# Reading a nanobody interface, substitution by substitution

The starting design is a 113-residue nanobody (VHH) that sits against a bacterial dinitrogenase iron-molybdenum cofactor biosynthesis domain-containing protein, using all three CDR loops and part of its framework. Every structure and binding effect described here is predicted by computation, and none is measured.

Target sequence: MKIAVAAVGKDPISEISPRSGRSKFYLIFDDRVNLLEVLSNPFSRGGGGAGFGVAKMLADKKVDIVIGNQKGEHFEEALQARGIEYYQMTGAAKDAVALILGTEKKKEA

Starting design: QVQLQESGGGLVQPGGSLRLSCAASGTVLSGRSRGWYRQAPGKERELVASIFSNGRISYAESVEGRFTISRDNVKNTLYLQMNSLKPEDTAMYYCRDFKSMSWGQGTQVTVSS

Computed backbone of the complex, before any changes:
């Protein structure tokens, strides 16, 4: 299982980008929240259609789920056409992945 | 709000089989990604099987070839068929809906001689 996060930086603690199809980076995590790969987005500064290019790039990396800050209607459609789910979340990339996977530790008082 | 209820756990001998069920209610879950987790005493909860919205399936290496995840979208139910069970499979088993981040209450599986 691979989860990609549209992120403003390369660090696992980077914030999820408000420009999901135009983020500078995509951080790819495994199902243990290990950072596997950091992808720079060659489409971050382009015109329209950036979401289709990113969706193909992430599909080629066999990504199953993409996390972003905003609903990007064209980007989400491009992802779904390749069998990739899009989840809208905020906060730090690593924290969002951990929440989706349910791998955070909890102690009751 | 999504509610999940696991069932089908129990005590079984090594080499035996069990079939777990996870009934979901609340919202339409047809085509949503879901998974099975397990937690042994003193260990972290681990993902053992996932089924994605497009029907893709992923297994943990430790269970591949022995466990089978499936779903019935009409009944809104997720299944885990567990074959060739080992003592190491002893754990509380939980289902999860990834998008809502919901857990069930769990069902105990004990593999013991």
């Amino acid at each position: 299982m691979k989860i990609a996060v549209a992120a403003v930086g390369k660090d696992p603690i980077s914030e999820i980008s408000p420009r999901s199809g135009r983020s500078k980076f995509y951080l790819i995590f495994d199902d243990r929240v290990n950072l596997l790969e950091v992808l720079s987005n060659p489409f971050s500064r382009g015109g329209g259609g950036a979401g289709f290019g990113v969706a193909k790039m992430l599909a080629d990396k066999k990504v199953d789920i993409v996390i972003g800050n905003q609903k990007g209607e064209h980007f989400e459609e491009a992802l779904q056409a390749r069998g990739i789910e899009y989840y809208q979340m905020t906060g730090a990339a690593k924290d969002a992945v951990a929440l989706i996977l349910g791998t955070e530790k909890k102690k009751e008082a | 709000q999504v509610q999940l209820q696991e069932s089908g756990g129990g005590l079984v001998q090594p080499g035996g089989s069990l079939r777990l069920s996870c009934a979901a209610s609340g919202t339409v879950l047809s085509g949503r990604s879901r998974g099975w987790y397990r937690q042994a005493p003193g260990k972290e909860r681990e993902l053992v099987a996932s089924i994605f919205s497009n029907g893709r399936i992923s297994y943990a290496e430790s269970v591949e070839g022995r466990f089978t995840i499936s779903r019935d979208n009409v009944k809104n139910t997720l299944y885990l068929q567990m074959n060739s069970l080992k003592p190491e499979d002893t754990a509380m088993y939980y289902c999860r809906d990834f998008k809502s981040m919901s857990w069930g209450q769990g069902t105990q599986v004990t593999v013991s001689s």

Residues are numbered sequentially along each chain, without an antibody numbering scheme.

In the binder's CDR1, S33 hydrogen-bonds to E85 on a target strand. In CDR2, F52 rests against target M1 and D64, S53 against E85 and N54 against G83, while R56 forms a salt bridge with target D64.

In CDR3, R96 hydrogen-bonds to the backbone of L99 and I100 in a target helix. Binder F98 lies against target M1, Y87 and I100, binder K99 against Y87, and binder M101 against L99 and I100. Framework residues Y37, E44, L47 and W103 complete the interface.

Each new design is built from and compared with the working design, meaning the best so far. All substitutions are in the binder.

## Design 1: R56V

Would you expect R56V, in CDR2, to destabilise the binder–target complex?

Prediction: Yes, the complex is likely destabilised, and severely.

Binder R56 pairs its positive charge with D64 in a target loop. Valine is short and uncharged, and the variant has no reliable placement on the target. Losing the salt bridge is a plausible cause. The starting design remains the working design.

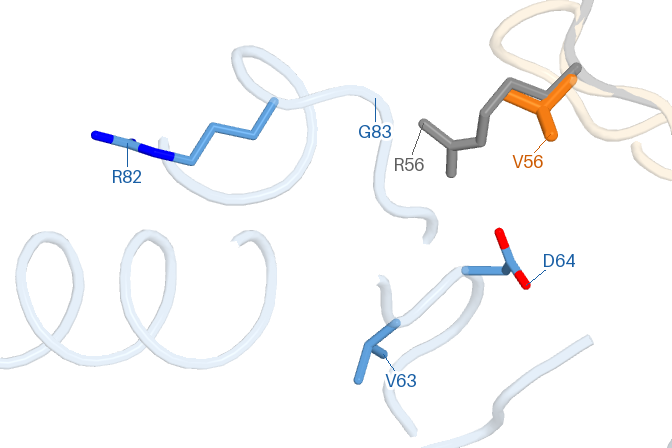
R56V laid onto the earlier design's pose, with the old side chain grey, the new one orange and target V63, D64, R82 and G83 blue. Dashes in these pictures mark polar contacts in a single prediction; the description keeps to bonds found in a majority of the models.

## Design 2: R32H and S58R

For predicted binding, is the variant with R32H in CDR1 and S58R in CDR2 an upgrade or a downgrade?

Prediction: An upgrade.

Binder position 32 has no lasting target contact as either arginine or histidine. S58 only grazes target M1, whereas R58 reaches target D64 and forms a salt bridge. Binder S53 also gains hydrogen bonds to target E85. The added charge pairing is an attractive explanation, but the substitutions arrive together and neither can be credited alone. Both enter the working design.

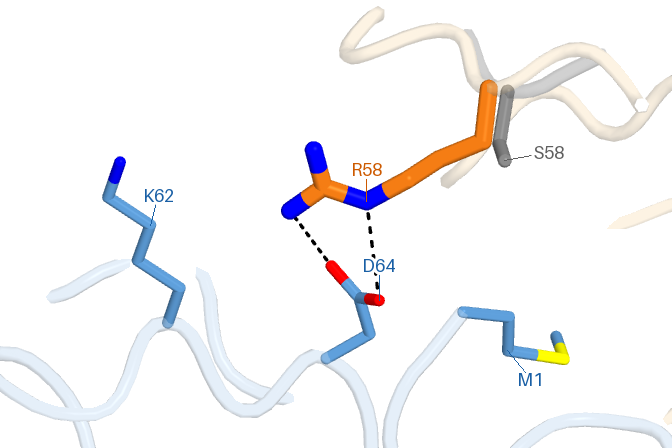
S58R with target M1, K62 and D64.

## Design 3: N54Y and M101W

Which direction does predicted binding move with N54Y in CDR2 and M101W in CDR3?

Prediction: Nowhere; it stays about flat.

Binder Y54 trades contact with target G83 for a hydrogen bond and contact with Q80. Binder W101 keeps the methionine's contacts with target M89, L99 and I100 and adds Y87. However, the pose shifts, and binder F52 leaves target M1 and D64 for E85. Gains and losses may cancel. Neither substitution is kept.

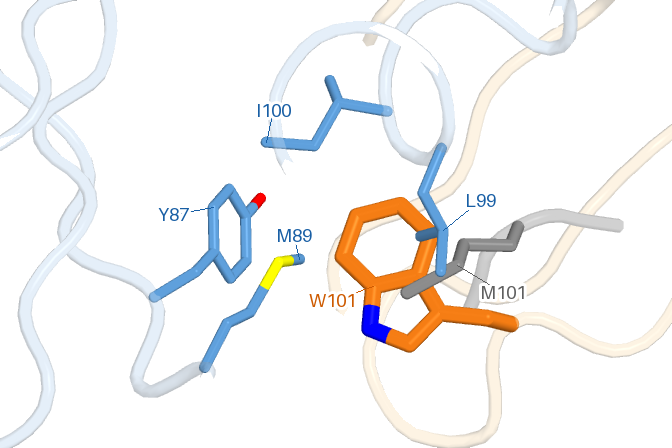
M101W with target Y87, M89, L99 and I100.

## Design 4: K99V

Would you expect K99V, in CDR3, to destabilise the complex?

Prediction: Yes, it is likely less stable.

Binder K99 lies against target Y87, as the long hydrocarbon stem of a lysine can against an aromatic ring. Valine makes no persistent contact, probably because it falls short. The binder's framework gains contacts with target G102, but S53 and N54 lose contacts with target E85 and G83. Lysine stays.

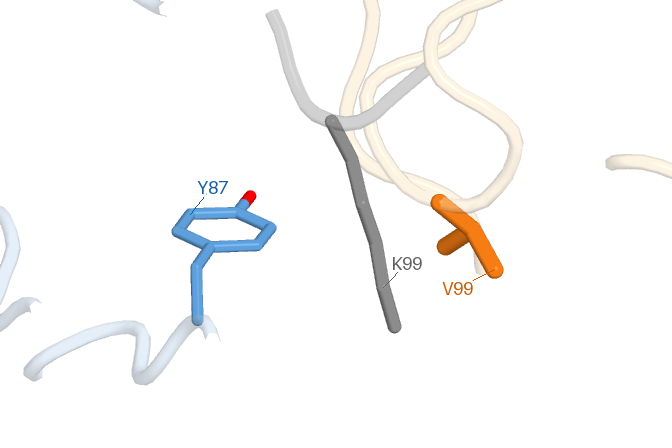
K99V with target Y87.

## Design 5: S33R and K99Q

For predicted binding, is the variant with S33R in CDR1 and K99Q in CDR3 an upgrade or a downgrade?

Prediction: A large downgrade.

The substitutions alter the binder's partners for target E85 and Y87, and no dependable pose emerges. Arginine might seem a natural match for glutamate, but it needs far more room than the serine that hydrogen-bonds there. With both positions changed, the blame cannot be assigned. Both substitutions are dropped.

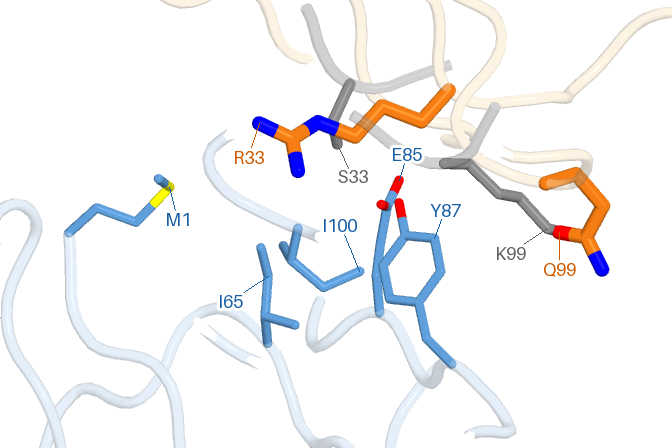
S33R and K99Q with target M1, I65, E85, Y87 and I100.

## Design 6: F98I

Which direction does predicted binding move with F98I, in CDR3?

Prediction: Sharply downward.

The ring of binder F98 spans target M1, Y87 and I100, while isoleucine retains only Y87. Binder M101 also loses touch with target I100. Both side chains are hydrophobic, so the difference probably lies in size and shape: a broad, flat ring covers this patch more fully. F98 is retained.

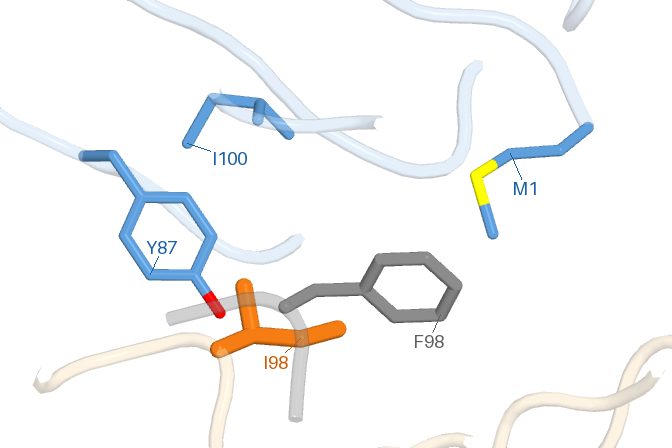
F98I with target M1, Y87 and I100.

## Design 7: R56L

Would you expect R56L to destabilise the complex?

Prediction: Yes, it is likely to be far less stable.

In the working design, binder R56 forms a salt bridge with target D64 and a hydrogen bond to the backbone of target G83. Leucine is longer than valine but can supply neither interaction, and again the binder's position is uncertain. Hydrophobic bulk appears to be a poor replacement. R56 stays.

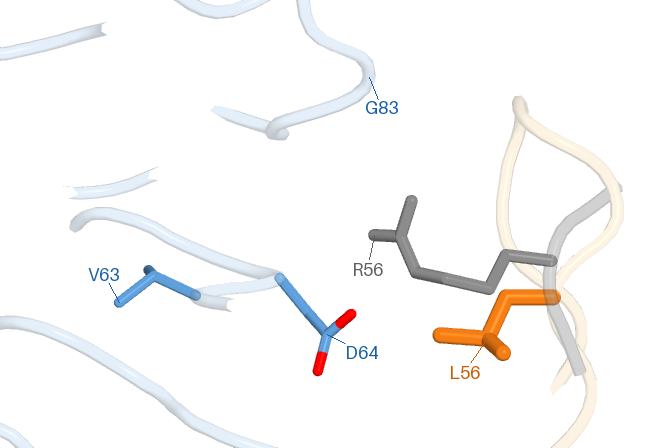
R56L with target V63, D64 and G83.

## Design 8: R56G

For predicted binding, is the R56G variant an upgrade or a downgrade?

Prediction: A steep downgrade.

Glycine removes the side chain, and its links to target D64 and G83 go with it. Binder N54 picks up a hydrogen bond to the G83 backbone, apparently too little to compensate. Since glycine cannot crowd anything, the result suggests that arginine's own interactions are what these variants miss. The working design is unchanged.

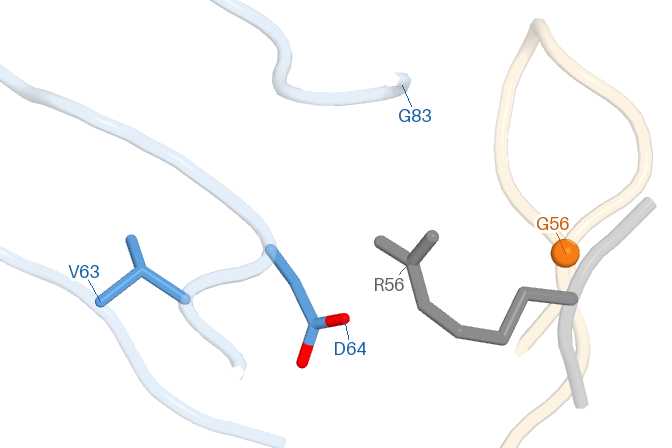
R56G with target V63, D64 and G83.

## Design 9: N54R

Which direction does predicted binding move with N54R, in CDR2?

Prediction: Neither way; it holds roughly level.

Binder N54 touches target G83, whereas arginine hydrogen-bonds to the backbone of target Q80. One contact replaces another. Together with the tyrosine in design 3, this suggests that position 54 has room for large side chains but gains little from them. N54 is kept.

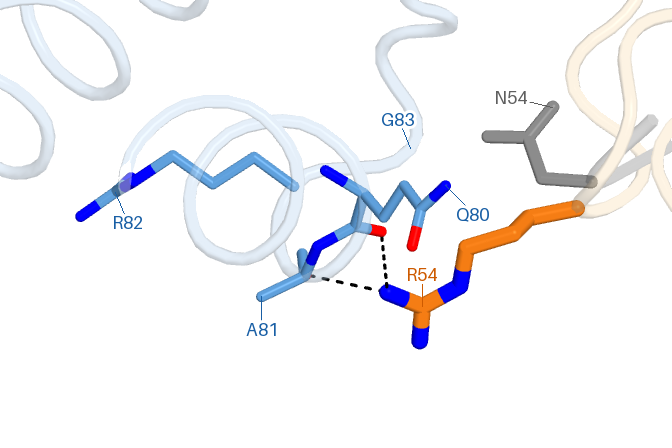
N54R with target Q80, A81, R82 and G83.

## Design 10: R58Y and F98I

Would you expect R58Y and F98I together to destabilise the complex?

Prediction: Yes, the complex is likely destabilised.

Binder Y58 gives up the salt bridge to target D64, instead touching target M1 and D31 and hydrogen-bonding to D31. Binder I98 again holds only target Y87. The predicted loss is milder than with F98I alone, so tyrosine may offset some of it, although R58Y is not tested by itself. Neither substitution is carried forward.

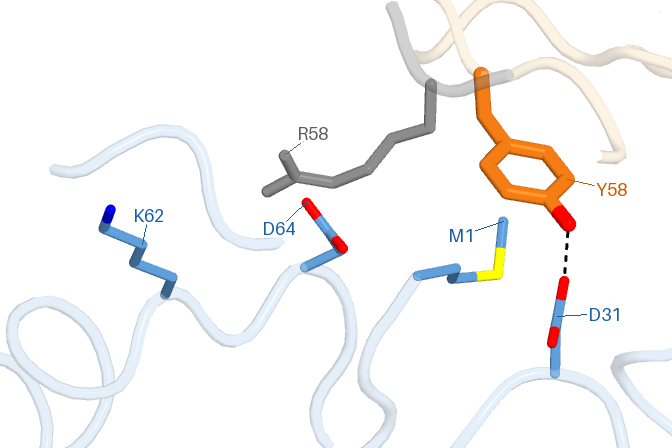
R58Y with target M1, D31, K62 and D64.

## Design 11: R96I and F98Y

For predicted binding, is the variant with R96I and F98Y, both in CDR3, an upgrade or a downgrade?

Prediction: A major downgrade.

The variant has no trustworthy pose. Binder R96 hydrogen-bonds to the backbone of target L99 and I100 near the end of a helix, where exposed carbonyls generally welcome a positive donor. An isoleucine side chain cannot do this, and tyrosine at binder position 98 brings a hydroxyl into a largely nonpolar patch. Either could be responsible, and both are discarded.

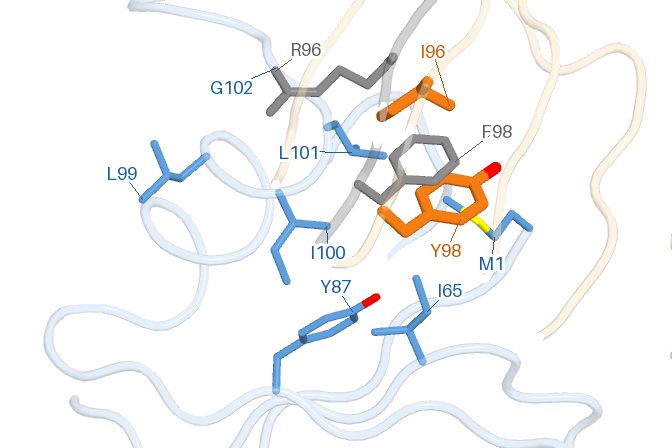
R96I and F98Y with target M1, I65, Y87, L99, I100, L101 and G102.

## Design 12: S53R

Which direction does predicted binding move with S53R, in CDR2?

Prediction: It stays essentially flat.

Binder S53 hydrogen-bonds to target E85 through both backbone and side chain. Arginine keeps the backbone bond and still lies against E85, but loses the side-chain bond and forms no salt bridge. Placing opposite charges near each other does not ensure that they pair. S53 remains.

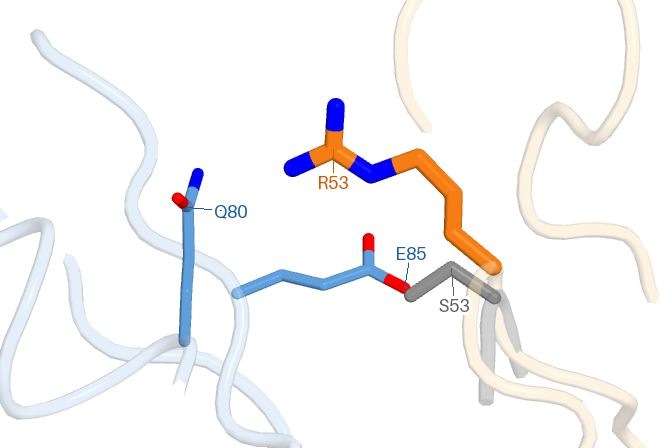
S53R with target Q80 and E85.

## Design 13: R56S

Would you expect R56S to destabilise the complex?

Prediction: Yes, stability likely falls.

Serine is polar but seemingly too short to take over arginine's bonds to target D64 and G83, and it makes no stable contact. Binder F98 also slips off target I100. The contacts do not explain why this predicted loss is milder than with valine, leucine or glycine. R56 stays in place.

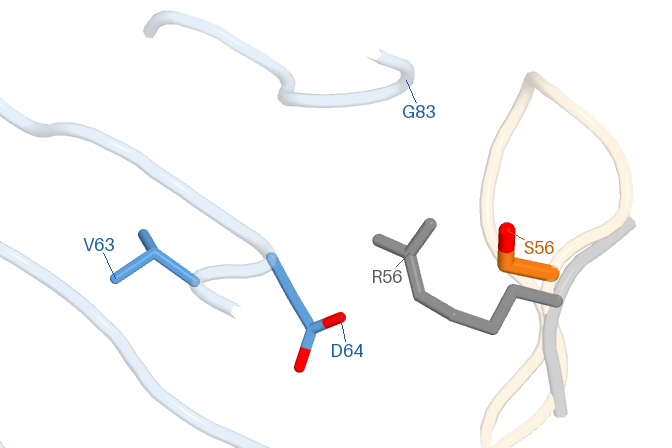
R56S with target V63, D64 and G83.

## Design 14: R96K

For predicted binding, is the R96K variant an upgrade or a downgrade?

Prediction: A downgrade.

Lysine preserves the positive charge, the hydrogen bond to the target I100 backbone and the contact with target L101. It loses the bond to target L99, and binder F98 loses contact with I100. Arginine's forked guanidinium group can probably bridge neighbouring carbonyls better than lysine's amino group. The working design keeps R96.

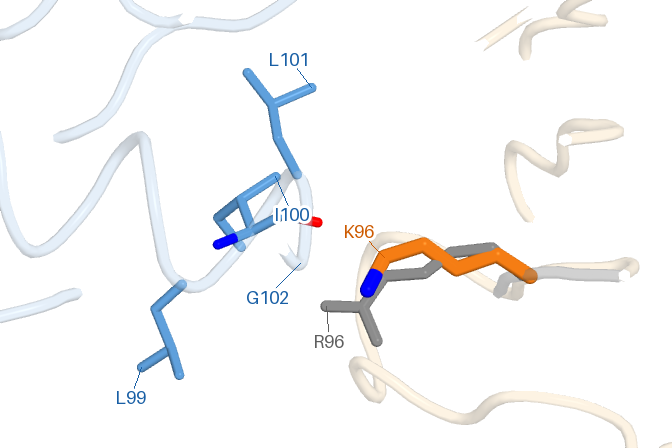
R96K with target L99, I100, L101 and G102.

## Design 15: S33K

Which direction does predicted binding move with S33K?

Prediction: Far downward.

Replacing the binder serine that hydrogen-bonds to target E85 leaves no convincing pose, even though lysine's charge complements glutamate. The site may be too tight for a long side chain, which would also fit the arginine in design 5. S33 is retained.

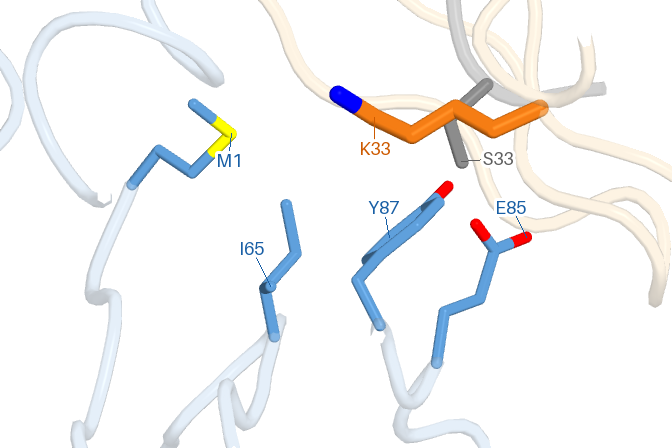
S33K with target M1, I65, E85 and Y87.

## Design 16: I57T

Would you expect I57T, in CDR2, to destabilise the complex?

Prediction: No, the complex is likely stabilised.

Neither residue is in sustained contact with the target, and the only contact that changes is a loss, between binder M101 and target I100. The contacts therefore do not explain the gain. Threonine might influence how the flanking binder R56 and R58 are presented, but that is conjecture. I57T joins the working design.

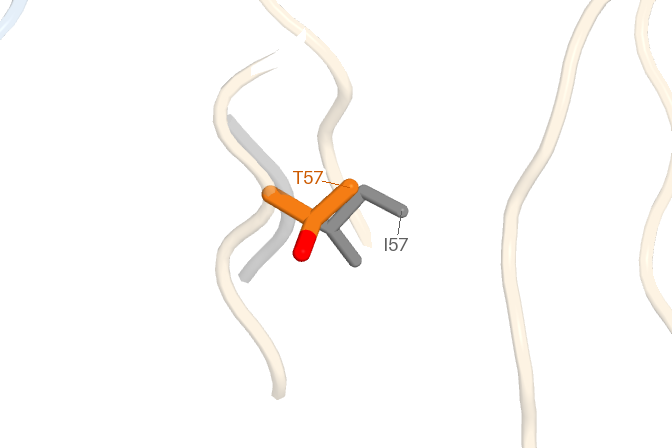
I57T, with no target residue near enough to be drawn.

## Design 17: S33D

For predicted binding, is the S33D variant an upgrade or a downgrade?

Prediction: A severe downgrade.

Aspartate replaces the binder's hydrogen bond donor to target E85 with a like charge, and the pose becomes unreliable. Repulsion may contribute, but the positively charged variants also fare badly. The broader inference is that this site suits a small, neutral side chain. S33 stays.

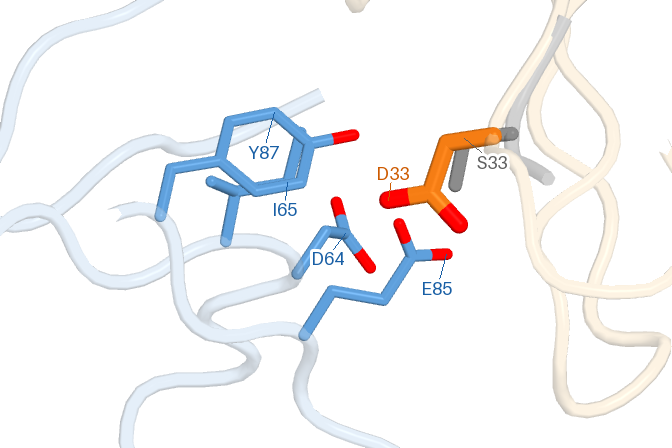
S33D laid onto the earlier design's pose, with target D64, I65, E85 and Y87.

## Design 18: F52N

Which direction does predicted binding move with F52N, in CDR2?

Prediction: Upward.

Binder F52 rests against target M1 and D64, but its ring offers a carboxylate no conventional hydrogen bond. Asparagine gives up M1, keeps the D64 contact and hydrogen-bonds to it.

Neighbouring contacts reorganise. Binder H32 and the S33 backbone gain hydrogen bonds to target E85, while binder S53 exchanges its E85 bonds for one to the target G83 backbone. A smaller, polar residue appears to suit this acidic surface better. F52N enters the working design.

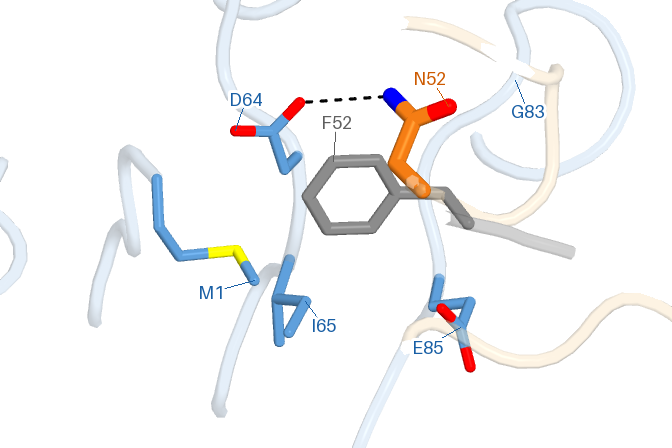
F52N with target M1, D64, I65, G83 and E85.

## Design 19: F98I

Would you expect F98I to destabilise the complex now that the binder carries T57 and N52?

Prediction: Yes, it is likely destabilised by a wide margin.

Here binder F98 touches target M1, I100 and L101, whereas isoleucine touches Y87 and I100. Binder N52 loses its hold on target D64, and binder H32 its bond to target E85. As in the earlier isoleucine variants, contact with target M1 is lost, and the ring may also help position the polar contacts. F98 is kept.

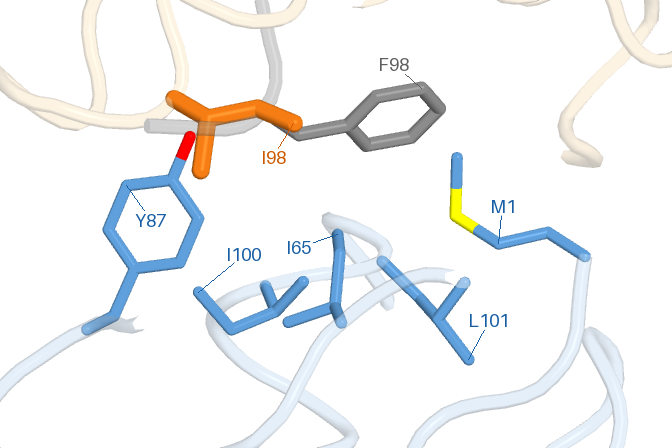
F98I with target M1, I65, Y87, I100 and L101.

## The resulting design

The best design overall is design 18, which carries R32H, F52N, I57T and S58R. It is predicted to bind far better than the starting design, and its interface is modelled with confidence.

Final sequence: QVQLQESGGGLVQPGGSLRLSCAASGTVLSGHSRGWYRQAPGKERELVASINSNGRTRYAESVEGRFTISRDNVKNTLYLQMNSLKPEDTAMYYCRDFKSMSWGQGTQVTVSS

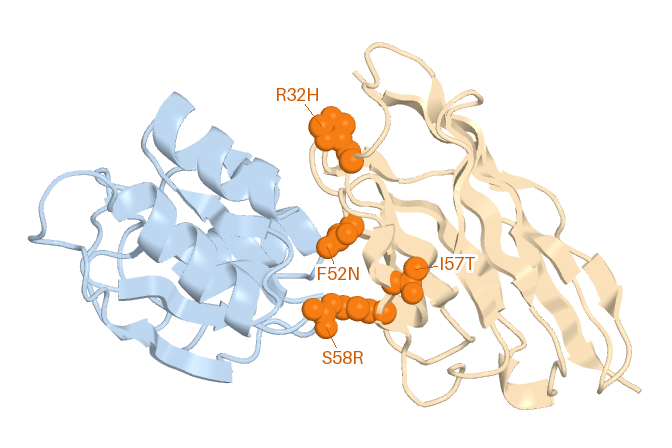
The whole final complex, with the target pale blue, the binder pale orange and the side chains that differ from the start as orange spheres.

## What this target wants from a binder

Around target D64, the predictions favour positive charges and hydrogen bond donors. Binder R56 and R58 form salt bridges with it and hydrogen-bond to the target K62 backbone, while binder N52 bonds to D64 directly. The case is strongest for R56, where every replacement tried lowers predicted binding.

At target E85, they favour a small, neutral serine at binder position 33, supported in the final model by H32. Charged replacements of either sign are best avoided at position 33. Binder positions 53 and 54 appear more tolerant, and threonine is preferred to isoleucine at 57 for reasons the contacts leave open.

At the target helix, the predictions favour arginine at binder position 96 to engage the L99 and I100 backbone, and phenylalanine at 98 to cover target M1, I100 and L101. At binder position 99, the long lysine suits target Y87 better than valine does. Even conservative substitutions deserve caution here: lysine for R96 keeps the charge and isoleucine for F98 keeps the hydrophobicity, yet both are predicted to weaken binding.